# Interface mutations in a minibinder against an Accumulibacter histidine phosphatase family protein

The target is a histidine phosphatase family protein from Accumulibacter sp., possibly a single domain of it. Its site is built mostly from helices and loops, and mixes aromatic and small nonpolar side chains with charges of both signs.

Target sequence: MQLFLIRHPRPLHGAGLCYGQLDLAAEDPAPIARRLRPLLPADARLCASPLLRCRRLAEALHAQPQFDQRLMEINFGEWEGQAWDAVERRLLDLWAADPLRFTPPGGESAACLQARAVAAVAEMRAAESIVVSHAGVIRALLGHYLGLAIDEWSVLPIDFGSLSLLEIDPARQTGVLRYLNR

Starting minibinder, 92 residues: GKIKLLRRILREYRNSEEFDPELIEKLERAFVTYGMLGDSYFEYLDELDEEGFLDEIERMLKIGAKRKGVEPEELQKFLEAFKEEFRKRRRR

Here is the predicted structure of the unmutated complex.
């Protein structure tokens, strides 16, 4: 299956704040949609995060986008909307000691995000699928299918409005990266 | 910004053979996992004053280097060299 991975436009008012599932508005999706549309398969299904920044781009790209909560960005729980200097330093240290498994209070771990994102993709049955989601989700999917550890996949360059193409072998749960961060 | 300077110094150390390239790779990996906190986290780091920035980088590397199995003595040698070089370039 060819998986077209798209990151949402730049959020508004997110500078200096912790946000994952905080539902920030974003820049106008229309210029991104116009740039990407010729690079996407005609008539392919589109599945997106229901968060506003993904939803708006999905609606600009497709007449009938499907929404899946498993494609939402990491839930930072009680950190959501806080300035980074307000997040308790001891908790950031605990996160740094185990970035895959640490769970922010009321939130989720990177491992849980990866598992739910992979589950959503594994249910896709089409030869080609378009996914509009977030940097953390796209990186976690690439990490899973390319067999990367978190310190490798967490650094993958995924710019706002970018397109990446991953070809998946569902039987082997592996993939080939066709291109990244276009 | 300060993040750009940090990355440049790490790249130079990797190429200069002053430090084992494998050590530099482990430290880069330990640092970059903070990318899961998102772009806004690195923006926050860049806005700290110089000593606040260096304190945060040292804290991040001490925790991450321990996770990657880097010896404390080897990390301390790197941190002393890095902070000196960073401060020197910031004074230009």
């Amino acid at each position: 299956m060819q998986l077209f991975l798209i990151r949402h436009p730049r959020p508004l008012h997110g500078a200096g704040l912790c946000y994952g599932q905080l539902d920030l508005a974003a820049e106008d999706p229309a210029p991104i949609a116009r740039r990407l549309r010729p690079l996407l398969p005609a008539d392919a299904r589109l599945c997106a995060s229901p968060l506003l920044r993904c939803r708006r781009l999905a609606e600009a790209l497709h007449a009938q986008p499907q929404f899946d909560q498993r494609l939402m960005e990491i839930n930072f729980g009680e950190w959501e909307g806080q300035a980074w200097d307000a997040v308790e330093r001891r908790l950031l240290d605990l996160w740094a000691a185990d970035p895959l498994r640490f769970t922010p209070p009321g939130g989720e771990s990177a491992a849980c995000l990866q598992a739910r994102a992979v589950a959503a993709v594994a249910e896709m049955r089409a030869a080609e699928s378009i996914v509009v989601s977030h940097a953390g989700v796209i990186r976690a999917l690439l990490g899973h299918y390319l067999g990367l550890a978190i310190d490798e996949w967490s650094v993958l360059p995924i710019d706002f409005g970018s397109l990446s193409l991953l070809e998946i072998d569902p039987a082997r749960q592996t993939g080939v990266l066709r291109y990244l961060n276009r | 910004g300060k993040i750009k300077l940090l990355r440049r110094i790490l790249r130079e150390y990797r190429n200069s053979e002053e430090f084992d390239p494998e050590l530099i790779e482990k430290l880069e990996r330990a640092f970059v996992t903070y990318g899961m906190l998102g772009d806004s986290y690195f923006e926050y780091l860049d806005e700290l004053d110089e000593e606040g920035f260096l304190d945060e980088i040292e804290r991040m590397l001490k925790i991450g280097a321990k996770r990657k199995g880097v010896e404390p003595e080897e990390l301390q040698k790197f941190l002393e060299a890095f902070k000196e070089e960073f401060r020197k370039r910031r004074r230009r």

Binder helix 2 lies against target Trp84, Trp95 and the stretch from Ile150 to Val155. Helix 3 also meets target Trp84, while helix 4 runs past target Arg89, Asp93 and Ala96.

All structures and binding effects described here are computed, and none is measured. Each mutant is compared with the parent, the best design up to that point.

## Y34Q

Y34Q is computed to be roughly neutral, and the starting design remains the parent. Tyr34, in binder helix 2, rests against target Trp95 and Ala96. Glutamine keeps only the Ala96 contact, while binder Met36 gains one with target Gly136. The aromatic ring appears dispensable here.

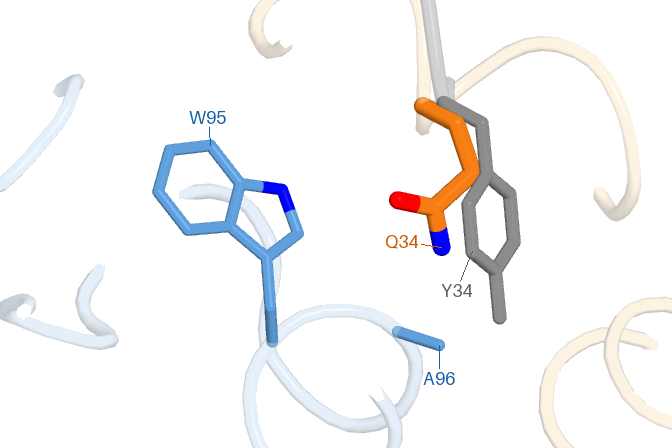
Y34Q beside target Trp95 and Ala96, with the old side chain gray, the new one orange and target residues blue. Dashes in these pictures mark polar contacts in a single prediction; the text counts only contacts that most of the models share.

## Y41N

Y41N is predicted to weaken binding greatly. Tyr41, in binder helix 3, packs against target Trp84, whereas the asparagine mutant cannot be placed reliably on the target. A short polar amide is probably a poor substitute for a broad ring beside tryptophan.

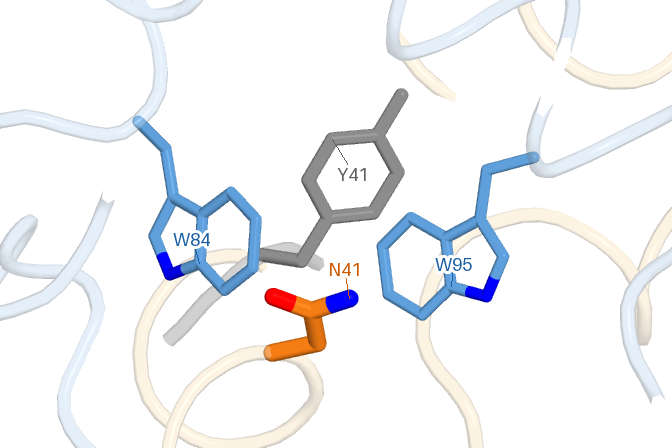
Y41N with target Trp84 and Trp95.

## Y44K

The helix 3 mutation Y44K is computed to be unfavorable. Binder Tyr44 lies against target Trp84 and Asp85, and lysine trades this packing for a salt bridge to Asp85. Among other changes, binder Tyr34 loses target Trp95. The charge pair apparently does not repay the loss of the ring.

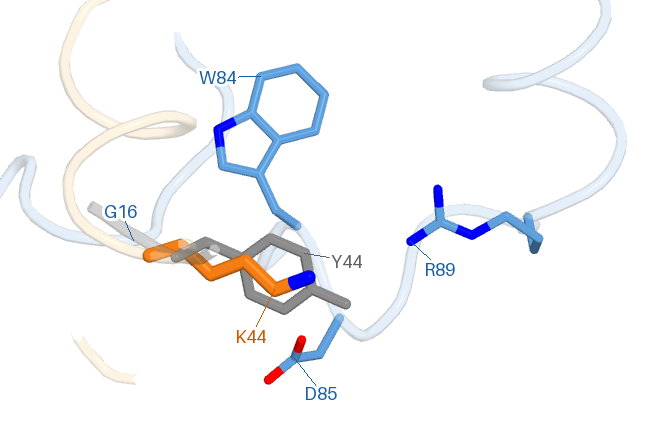
Y44K among target Gly16, Trp84, Asp85 and Arg89.

## L37V

L37V is predicted to weaken binding. Leu37, in binder helix 2, touches both target Trp84 and Trp95, while the shorter valine meets target Ile74 instead. Binder Asp39 gains a salt bridge to target Arg139, but leaving the tryptophans seems to cost more.

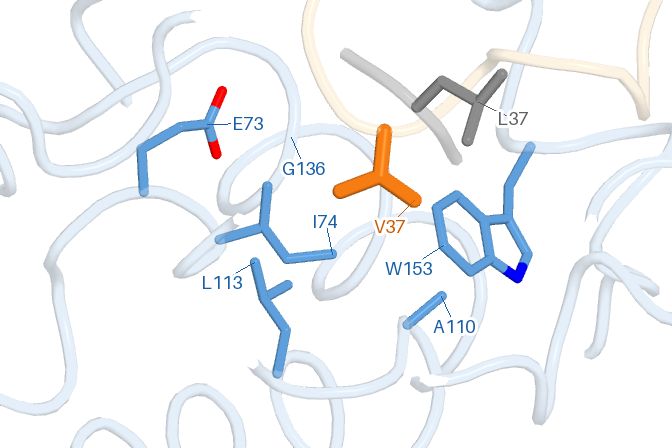
L37V, with the old binder laid onto the new pose, near target Ile74, Ala110 and Trp153.

## Y44D

Y44D is computed to be strongly unfavorable. The packing of binder Tyr44 against target Trp84 and Asp85 gives way to a complex with no dependable arrangement. Aspartate removes the ring and would bring a negative charge near target Asp85, which may explain why it fares worse than lysine.

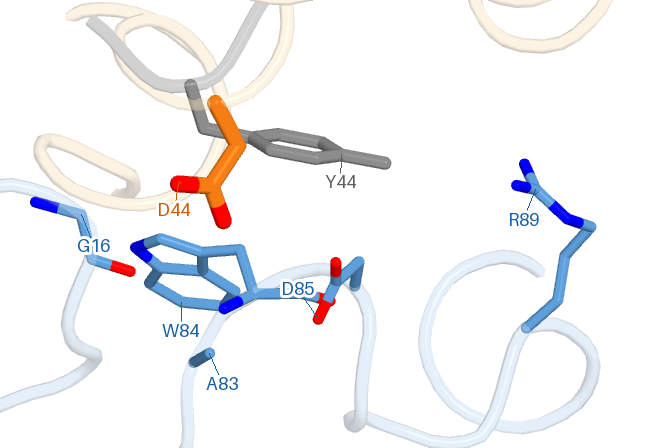
Y44D laid onto the parent's pose, near target Trp84, Asp85 and Arg89.

## M36K

In helix 2, M36K is predicted to weaken binding sharply. Binder Met36 nestles among target Trp95, Ile150, Trp153 and Ser154. Lysine retains only Ser154 of these, and although its backbone hydrogen-bonds to target Arg139, its charge sits close to that arginine. Lost nonpolar packing and repulsion probably both contribute.

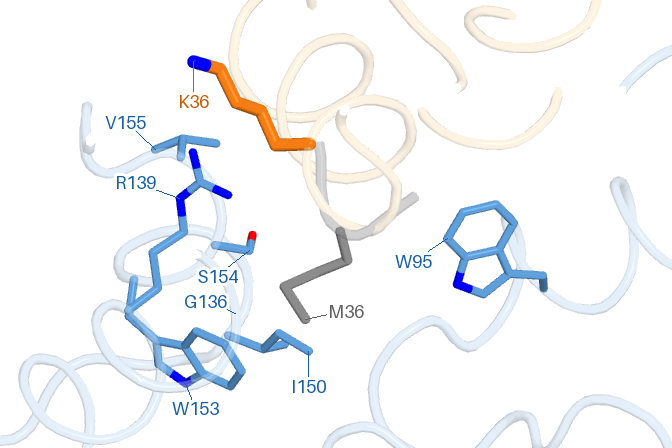
M36K surrounded by target Trp95, Arg139, Ile150, Trp153 and Ser154.

## S40G

S40G is computed to be unfavorable. Ser40, in binder helix 3, hydrogen-bonds to target Trp84 and the backbone of target Leu17, and rests on target Gly16. Glycine only grazes these residues. The missing hydroxyl is a likely cause, and glycine may also loosen the helix.

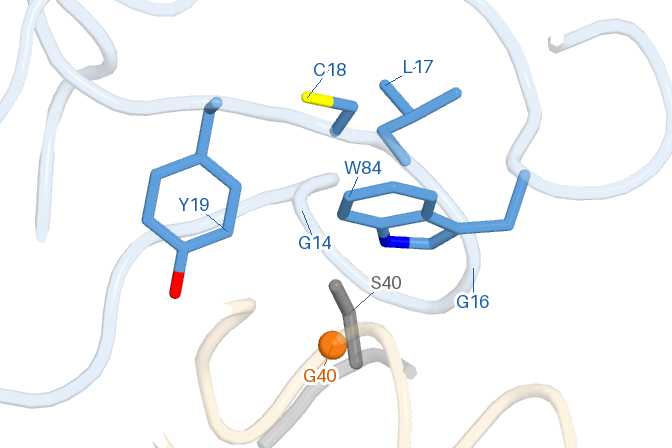
S40G next to target Gly16, Leu17 and Trp84.

## Y44I

Y44I is predicted to weaken binding substantially. Where binder Tyr44 covers target Trp84 and Asp85, isoleucine yields no trustworthy placement of the binder. Hydrophobicity alone thus seems insufficient, and the position may need the reach and flat face of tyrosine.

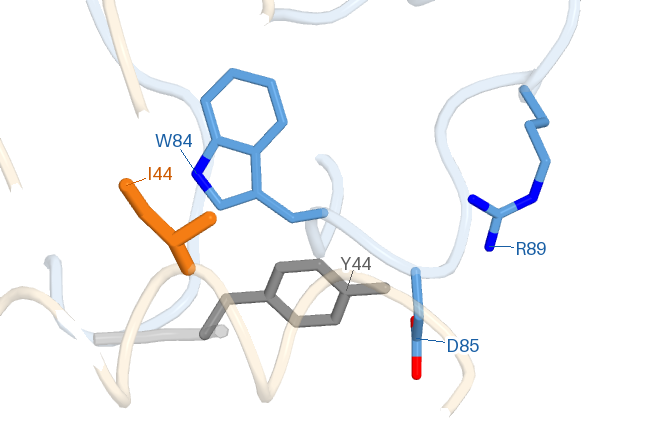
Y44I laid onto the parent's pose, beside target Trp84, Asp85 and Arg89.

## Y41S

Y41S is computed to be highly unfavorable. Unlike binder Tyr41 on target Trp84, serine holds no consistent contact. The binder shifts: its Lys4 pairs with target Asp159, but its Val32 leaves target Val155 and its Met36 leaves target Trp153 and Ser154. This suggests that the ring helps seat the whole binder.

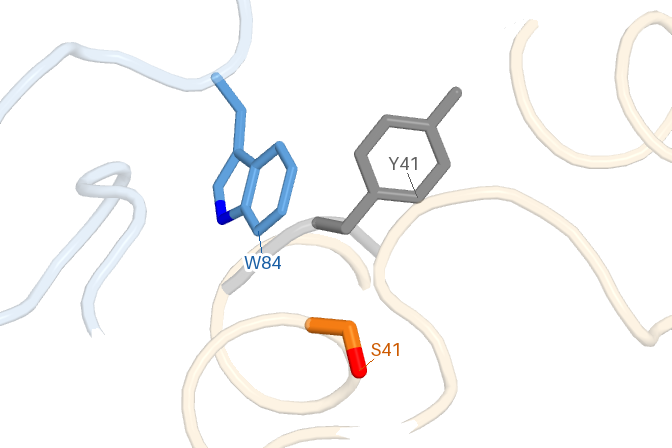
Y41S with target Trp84.

## Y41P

Y41P is predicted to weaken binding severely. The binder ring that meets target Trp84 is gone, and the position of the mutant on the target is uncertain. Proline may also distort helix 3, although the asparagine and serine mutants suggest that losing the ring is enough.

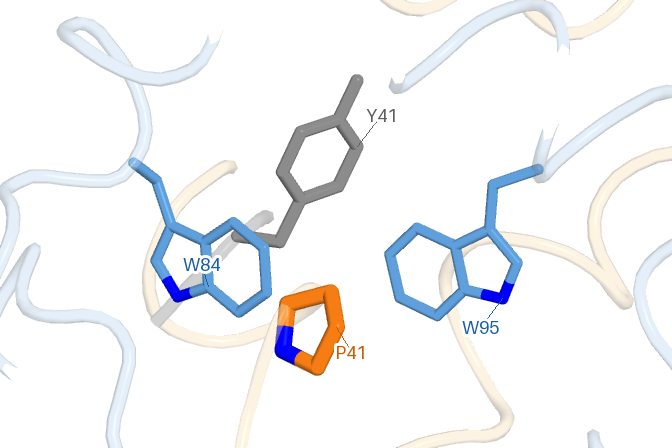
Y41P near target Trp84 and Trp95.

## E43D

E43D is computed to be favorable, and this mutant becomes the parent. Glu43, in binder helix 3, only brushes target Ala15 and Gly16. Aspartate keeps the charge on a shorter side chain and makes no persistent contact, while binder Met36 loses target Trp153. The contacts do not explain the gain.

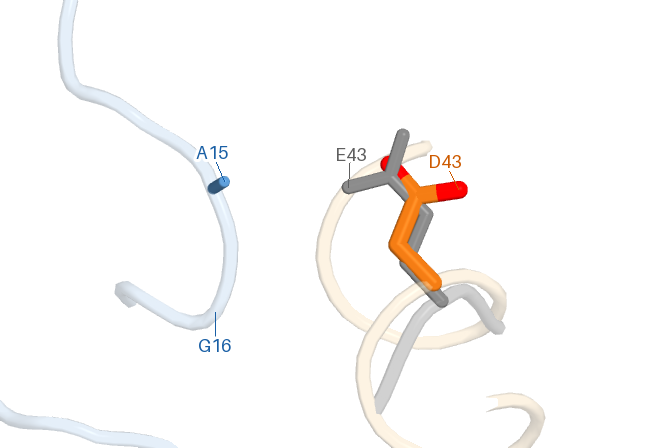
E43D alongside target Ala15 and Gly16.

## E56K

The charge reversal E56K is predicted to weaken binding. Glu56, in binder helix 4, forms a salt bridge with target Arg89, which lysine scarcely contacts. Loss of the complementary charge is the simplest explanation.

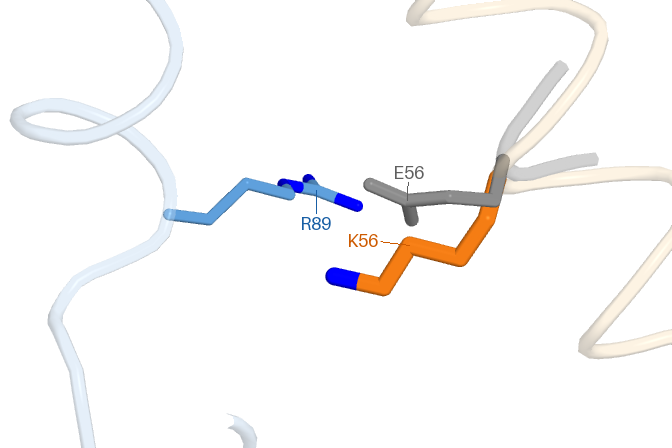
E56K with target Arg89.

## M36P

M36P is computed to be very unfavorable. In the current parent, binder Met36 contacts target Trp95, Pro99, Ile150 and Ser154. Proline meets target Trp153 and Ser154, with a backbone hydrogen bond to target Arg139. The binder moves, and its Leu37 loses target Trp84 and Trp95. Together with M36K, this points to a need for a side chain both long and nonpolar.

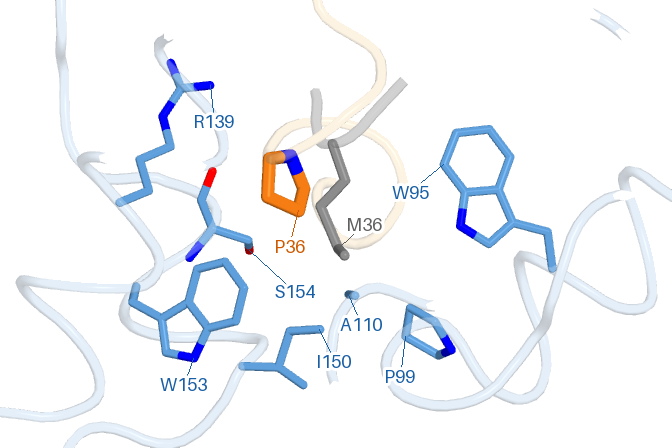
M36P among target Trp95, Pro99, Arg139, Ile150, Trp153 and Ser154.

## R67L

R67L is predicted to weaken binding greatly. Arg67, in binder helix 4, hydrogen-bonds to the backbone of target Ala96, lies on target Pro99 and, in this parent, pairs with target Asp151. Leucine reaches only target Ala97, and binder Ile63 loses target Ala96 and Ala97. Both the length and the polar tip of arginine probably matter.

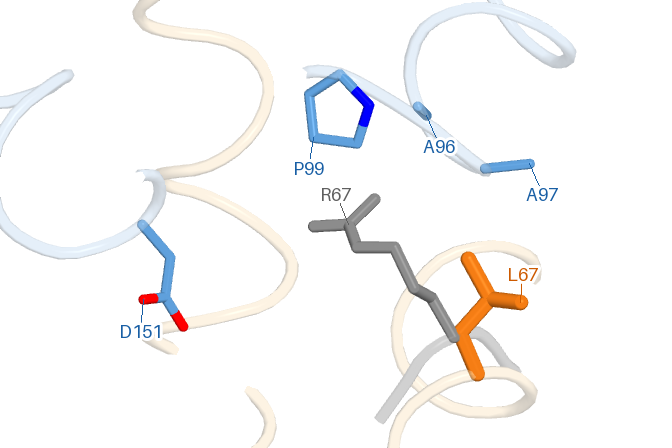
R67L near target Ala96, Ala97, Pro99 and Asp151.

## L37I

L37I is computed to be strongly unfavorable. Binder Leu37 here contacts target Trp84, Leu92 and Trp95. Isoleucine keeps both tryptophans and exchanges Leu92 for target Phe76, but the binder is displaced and its Tyr34 loses target Trp95. As with valine, branching next to the backbone may fit this space poorly.

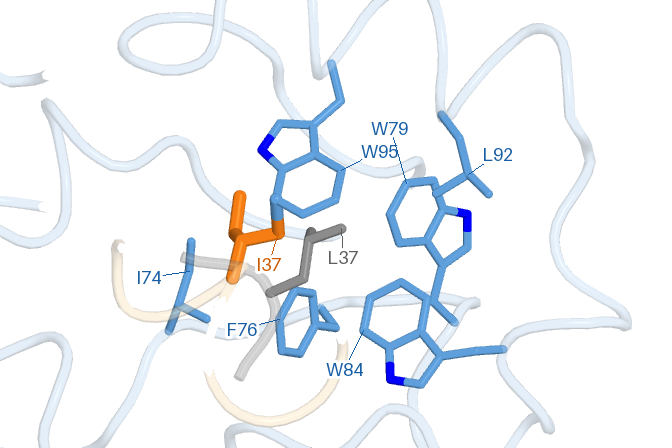
L37I amid target Phe76, Trp84, Leu92 and Trp95.

## V32M

V32M is predicted to strengthen binding, and it joins E43D in the parent. Valine and methionine both pack against target Val155 from binder helix 2, and the neighboring binder Thr33 gains a hydrogen bond to target Ser154. The longer, more flexible side chain may let the helix settle more closely.

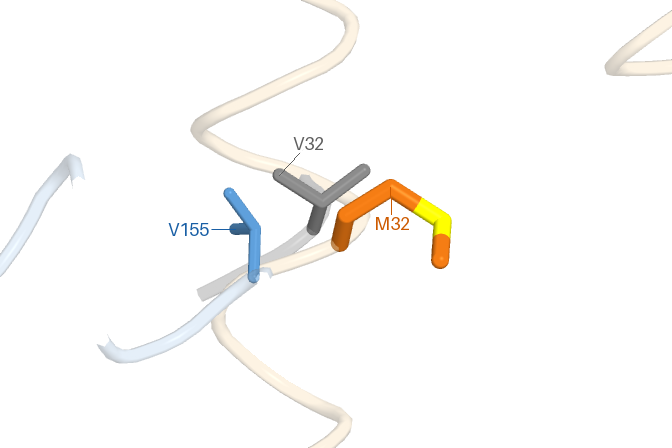
V32M beside target Val155.

## T33V

T33V is predicted to leave binding about the same and is not carried forward. Binder Thr33 touches target Pro99 and hydrogen-bonds to target Ser154. Valine, similar in shape, keeps the packing alone. That hydrogen bond therefore seems to add little, and is unlikely by itself to explain the V32M gain.

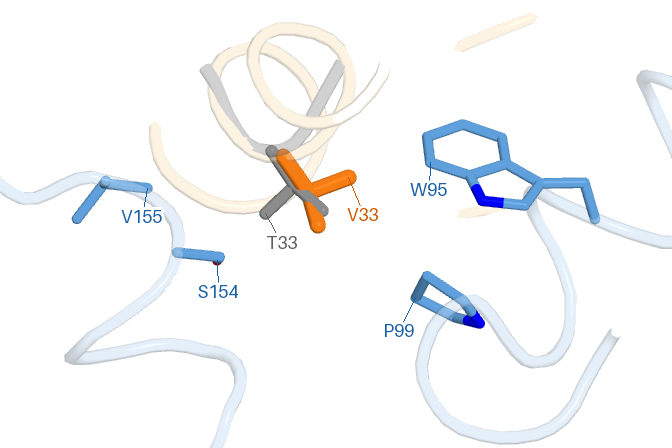
T33V with target Trp95, Pro99, Ser154 and Val155.

## S40F

S40F is computed to be unfavorable. The hydrogen bonds from binder Ser40 to target Leu17 and Trp84 are replaced by packing against target Gly14, Ala15 and Tyr19, and binder Thr33 loses its bond to target Ser154. Since both glycine and phenylalanine fall short, the serine hydroxyl appears to be the useful feature.

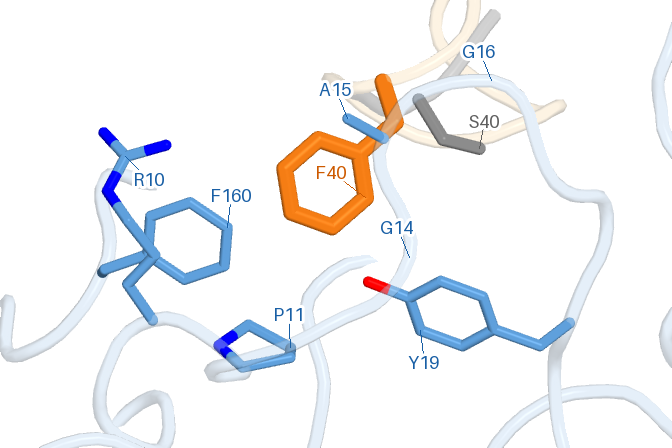
S40F next to target Gly14, Ala15, Gly16 and Tyr19.

## The final design and what the target favors

The best design overall is E43D/V32M. It is predicted to bind far more strongly than the starting design, and its interface is modelled with confidence.

Final sequence: GKIKLLRRILREYRNSEEFDPELIEKLERAFMTYGMLGDSYFDYLDELDEEGFLDEIERMLKIGAKRKGVEPEELQKFLEAFKEEFRKRRRR

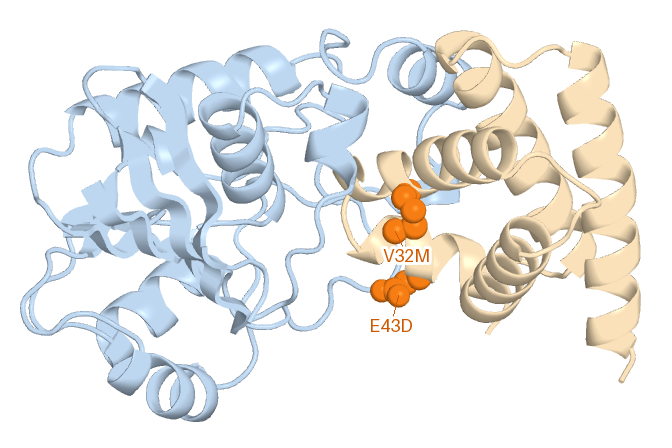
The final complex, with the target pale blue, the binder pale orange and the E43D/V32M side chains as orange spheres.

The predictions favor a binder that covers target Trp84 and Trp95 with well-fitted nonpolar and aromatic side chains: a long Met36, leucine at binder position 37, and the rings of binder Tyr41 and Tyr44. Around this core, they favor specific polar partners, namely binder Ser40 for target Leu17 and Trp84, binder Glu56 for target Arg89, and binder Arg67 for the backbone of target Ala96. Methionine is preferred to valine at binder position 32 and aspartate to glutamate at 43, while positions 33 and 34 tolerate the substitutions tried.

The predictions disfavor lysine or proline at binder position 36, valine or isoleucine at 37, and loss of the ring at 41 or 44. They also argue against reversing the charge at binder position 56, or trading the polar interactions at 40 and 67 for nonpolar packing.